# Antibody variants against a RelE/ParE family toxin

The target was a RelE/ParE family toxin from a type II toxin-antitoxin system of Pseudomonadota. The site on it combined a helix, the adjoining loop and nearby strands.

Target sequence: MKTIIPRQLARSDVEAAIDYYAREAGTEVTHGFIGALQAAYASIASHPEAGSLRYAYELGLPDLRSVSLKRYPYLIFYRDQPDHVDVWRVLHAKRDNPQWMQEPNNH

Starting antibody Fv: VH: EVQLVQSGAEVKKPGSSVKVSCKASGGNFRRLNISWVRQAPGQGLEWMGVIIPFLRYINYAQKFQGRVTITADESTSTAYMELSSLRSEDTAVYYCARQQGNAAVLASWGQGTLVTVSS VL: NFMLTQPHSVSESPGKTVTISCTRSSGSITSSGVQWYQQRPGSAPTTVIYENSKRASGVPDRFSGSIDSSSNSASLTISGLKTEDEADYYCQSYDSDTRGLVFGGGTKLTVL

All structures and binding outcomes here were predictions, with no experiments behind them. Antibody residues carry a VH or VL label, and numbering is sequential along each chain.

1. The first round combined VH R31L, VH L55Y and VL E51V. VH R31 had rested against target W100, and VL E51 had grazed target Y57. VH L55, in CDR-H2, had nestled among target L59, F77 and W88, with a backbone hydrogen bond to R89. With these substitutions, predicted affinity fell sharply, and the antibody could not be placed reliably. A tyrosine may have been too bulky for the leucine's niche, but the effects could not be separated. The starting antibody remained the working design.

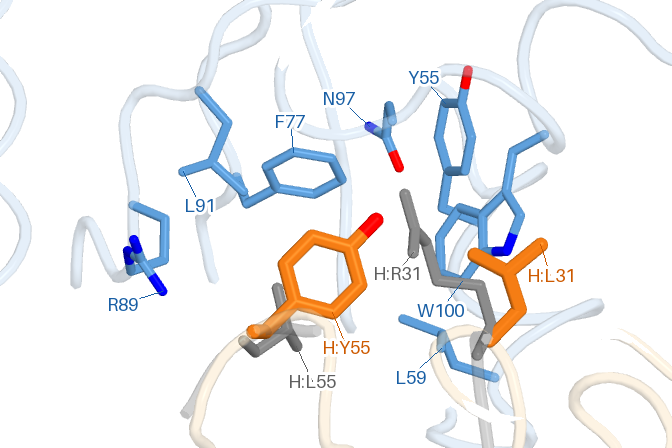
VH L55Y and VH R31L are overlaid on the earlier pose near target L59, F77 and W100, with old side chains gray, new ones orange and target residues blue. Each close-up shows one of several predicted models, with close polar atoms joined by dashes; the text counts only contacts that most of the models share.

2. VH A104V enlarged a CDR-H3 alanine that lay against target P62. Introducing it lowered predicted binding, and it was set aside. No dependable pose emerged, so a lack of room for valine beside the proline was only a plausible explanation.

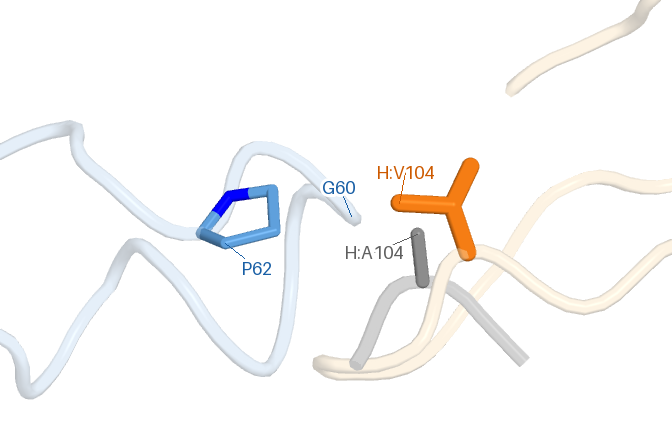
VH A104V is shown beside target G60 and P62.

3. VH I52V shortened a CDR-H2 side chain that touched target L59 and L61. With the working design as the baseline, it raised predicted affinity greatly and was carried forward. The valine kept L61 but no longer reached L59. The contacts alone did not explain the gain, though a smaller residue may have let the loop settle more comfortably.

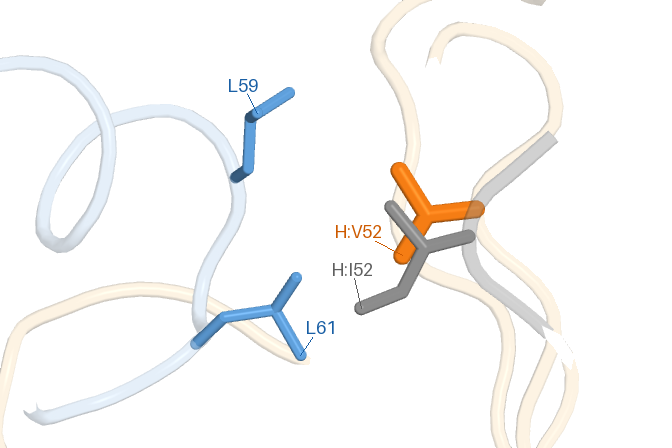
VH I52V is shown with target L59 and L61.

4. VH R56D reversed the charge of a CDR-H2 arginine that leaned on target L9, close to the similarly positive target R89. The computed verdict was essentially unchanged binding, and the arginine stayed. The aspartate formed salt bridges with target R89 and R95, and VH F54 also met R95. However, the L9 contact disappeared and VH R30 came near the like charge of target R95, so gains and costs may have cancelled.

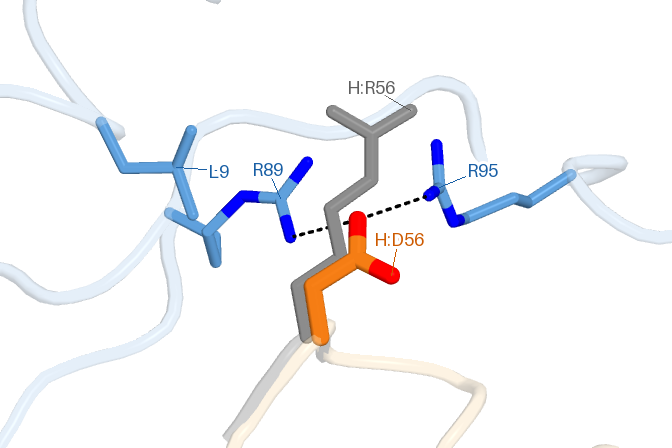
VH R56D appears with target L9, R89 and R95.

5. VH L55I swapped in an isomer of the leucine seated among target L59, F77 and W88. For predicted binding, this was very harmful, and the leucine was retained. The variant had no trustworthy pose to inspect. Isoleucine is similarly hydrophobic but branches nearer the backbone, which suggested that shape mattered here.

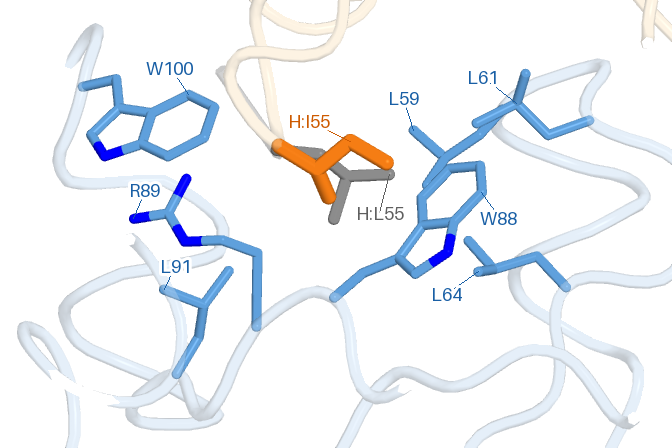
VH L55I is drawn among target L59, W88, R89 and L91.

6. VH R30Y, VH R31N and VH G101V came together. In the working design, the CDR-H1 arginines VH R30 and VH R31 formed salt bridges with target D96 and E58, respectively, while VH G101 in CDR-H3 hydrogen-bonded to target Y57, backbone to backbone. With this combination, expected affinity dropped steeply, and none of it was kept. The binding geometry became uncertain. Removing the salt bridges or crowding the glycine's close approach could each have contributed.

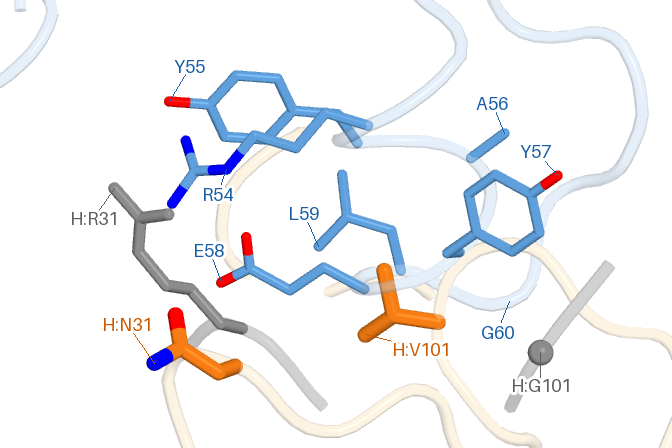
VH R31N and VH G101V are overlaid on the earlier pose near target Y57, E58 and L59.

7. This round joined VH N102L and VH A103S in CDR-H3 with VL R99M in CDR-L3. VH N102 had touched target Y57, and VH A103 had no consistent partner. VL R99 had lain against target R79 and W88, near the positive charges of target R7 and R79. Introducing the trio raised predicted binding, and all three entered the working design. VH L102 covered target A56 as well as Y57, VH S103 still lacked a partner, and VL M99 preserved the packing without the charge. Elsewhere, VH R56 lost target L9. Added hydrophobic contact and reduced repulsion were both plausible causes, but neither was isolated.

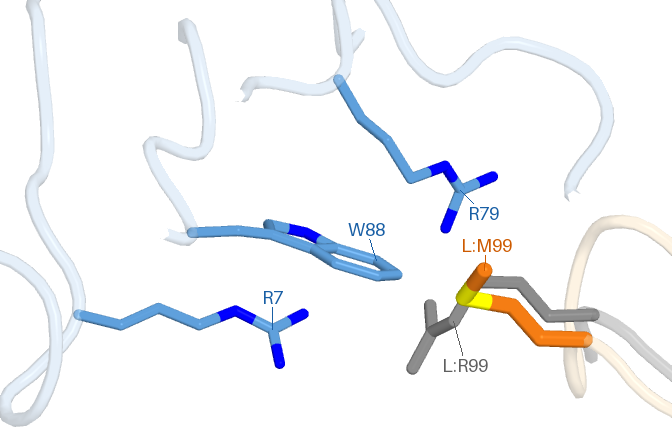
VL R99M is shown with target R7, R79 and W88.

8. VH F54L replaced a CDR-H2 ring that contacted target Y55, L59, F77 and L91. Relative to the working design, modelled affinity rose, and the substitution was adopted. The leucine kept L59 and L91 and added a backbone hydrogen bond to target R89. VH N33 picked up packing against target L59 as VH V52 lost it, and VH R56 regained target L9. The smaller side chain may have let the loop's backbone approach the target strand more closely.

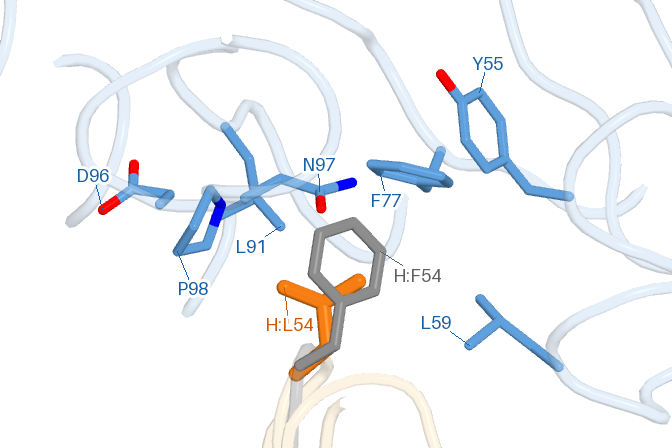
VH F54L appears among target Y55, L59, F77 and L91.

9. VH R30E reversed the charge of an arginine that by then only brushed target D96. The verdict was little change in predicted binding, so the working design stood. The glutamate just grazed target K94, suggesting that this position was too peripheral for either charge to matter much.

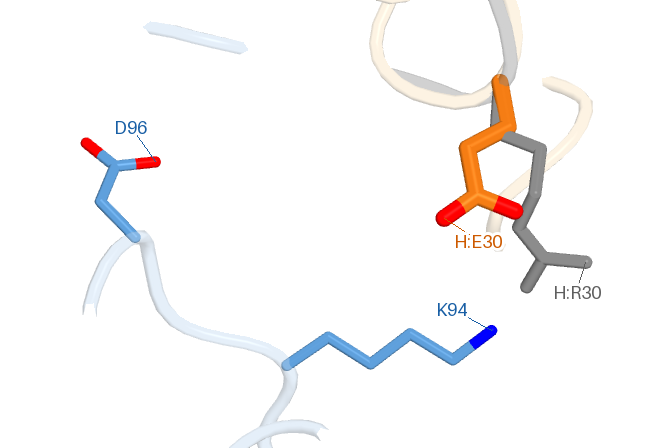
VH R30E is drawn near target K94 and D96.

10. VH L55I was tried on the updated working design, where the leucine still sat against target L59, F77 and W88. For modelled binding, it was harmful, though less so than in round 5, and it was dropped. The isoleucine retained those partners and the backbone hydrogen bond to target R89. VH V52 gained target L59, but VH L54 lost target L91, so the altered branching may have disturbed its neighbor.

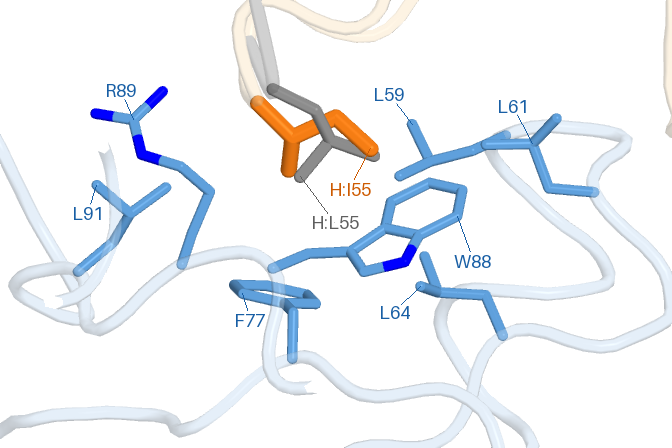
VH L55I is shown with target L59, F77, W88 and L91.

11. VH Y57E put an acid in place of the CDR-H2 tyrosine that spanned target L61 and W88. With this change, predicted affinity decreased greatly, and the tyrosine stayed. The glutamate kept W88 and formed a salt bridge with target R7, but gave up L61. VH V52 and VH L55 gained packing, while VH R56 lost target L9. A charge pair probably could not make up for an aromatic ring covering hydrophobic surface.

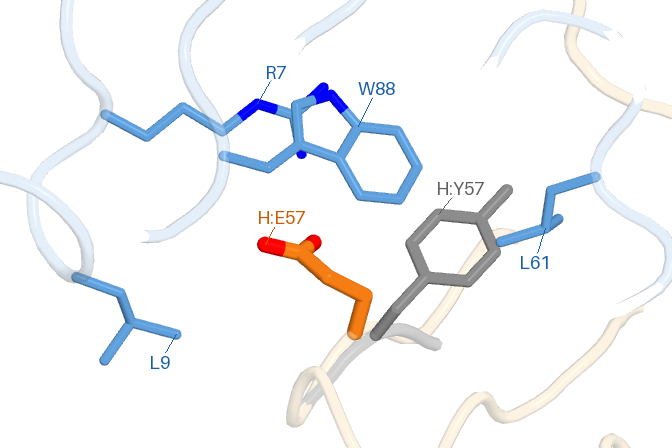
VH Y57E appears with target R7, L9, L61 and W88.

12. VL E51A trimmed a CDR-L2 glutamate that made only glancing contact with target Y57. Introducing it left predicted binding about the same, and it was not carried forward. The alanine had no lasting contact with the target, while VH V52 gained target L59. The glutamate had apparently contributed little.

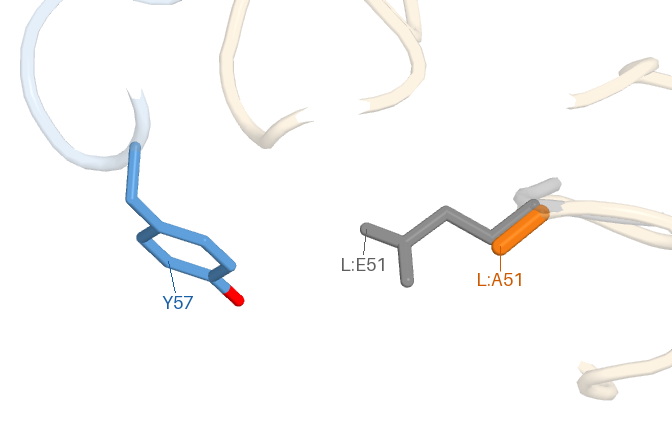
VL E51A is shown near target Y57.

13. VH R56V replaced the arginine lying against target L9 and near target R89. It kept computed affinity around the baseline of the working design, which stayed as it was. The valine still touched L9 and removed the like-charge pairing. Together with round 4, this suggested that the repulsion cost little.

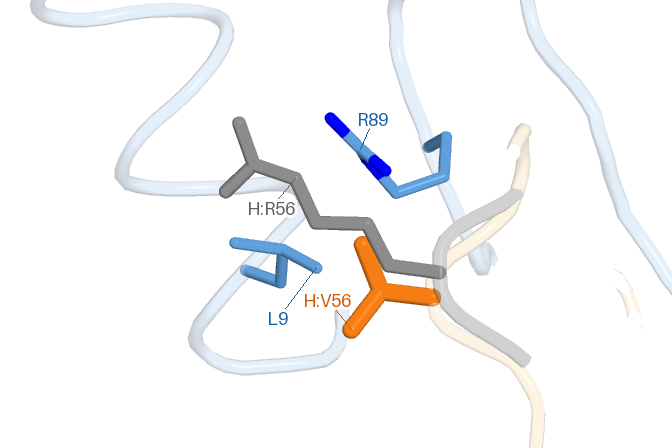
VH R56V is drawn with target L9 and R89.

14. VH N33D changed a CDR-H1 asparagine that both touched target L59 and hydrogen-bonded to its backbone. The predicted verdict was reduced binding, and the asparagine was kept. The aspartate held the packing but lost the hydrogen bond, probably because a carboxylate cannot donate one as an amide can. Nearby packing also shifted, with some gains, but VH L54 lost target L59 and VH Y57 lost target L61.

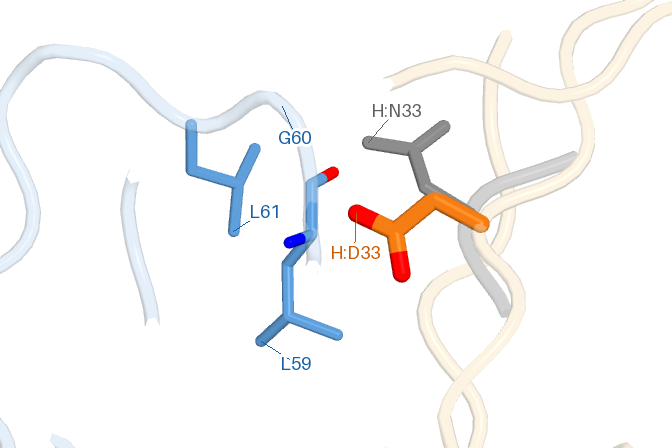
VH N33D appears beside target L59, G60 and L61.

15. VH L102H exchanged the CDR-H3 leucine resting on target A56 and Y57. For predicted binding, it was largely inconsequential, and the leucine remained. The histidine touched only Y57, suggesting that the A56 contact was dispensable and might not explain the gain in round 7.

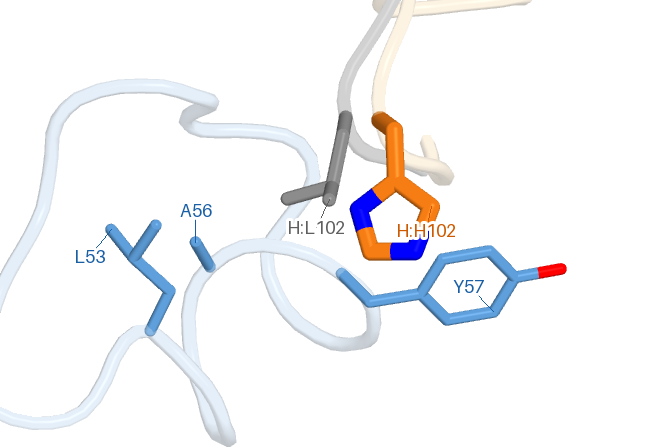
VH L102H is shown with target L53, A56 and Y57.

The best design overall came from round 8 and ranked far above the start in predicted binding. It carried VH I52V, VH F54L, VH N102L, VH A103S and VL R99M.

Final sequence: VH: EVQLVQSGAEVKKPGSSVKVSCKASGGNFRRLNISWVRQAPGQGLEWMGVIVPLLRYINYAQKFQGRVTITADESTSTAYMELSSLRSEDTAVYYCARQQGLSAVLASWGQGTLVTVSS VL: NFMLTQPHSVSESPGKTVTISCTRSSGSITSSGVQWYQQRPGSAPTTVIYENSKRASGVPDRFSGSIDSSSNSASLTISGLKTEDEADYYCQSYDSDTMGLVFGGGTKLTVL

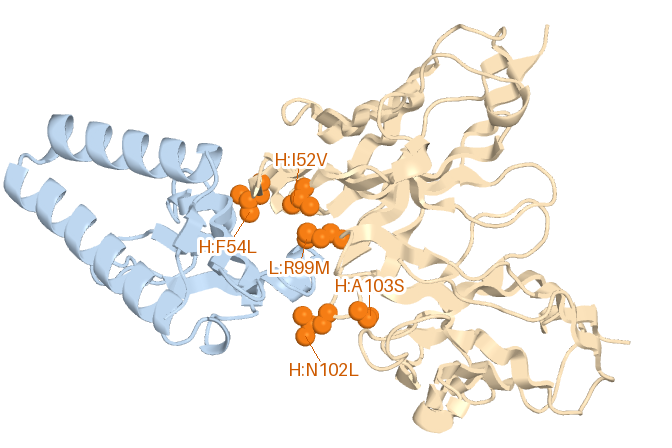
The final complex is shown with the target pale blue, the antibody pale orange and side chains that differ from the start as orange spheres.

The predictions favored a closely fitted CDR-H2 over the hydrophobic surface of target L59, L61, F77, W88 and L91. That meant valine at VH 52, leucines at VH 54 and VH 55, and tyrosine at VH 57. Around this core, VH N33, VH Q99 and VH G101 hydrogen-bonded to the backbone of target L59, G60 and Y57, respectively, and a small alanine at VH 104 joined VL Y94 against target P62. The best design also paired VH R31 with target E58 and placed the neutral VL M99 against target R79 and W88, though neither position was tested alone.

VH 30, VH 56, VH 102 and VL 51 tolerated the single substitutions tried. The changes to avoid, by these predictions, were isoleucine at VH 55, extra bulk at VH 104, and acids at VH 33 or VH 57. Shape and backbone hydrogen bonds appeared to count for more than added salt bridges, which brought no predicted gain where they formed.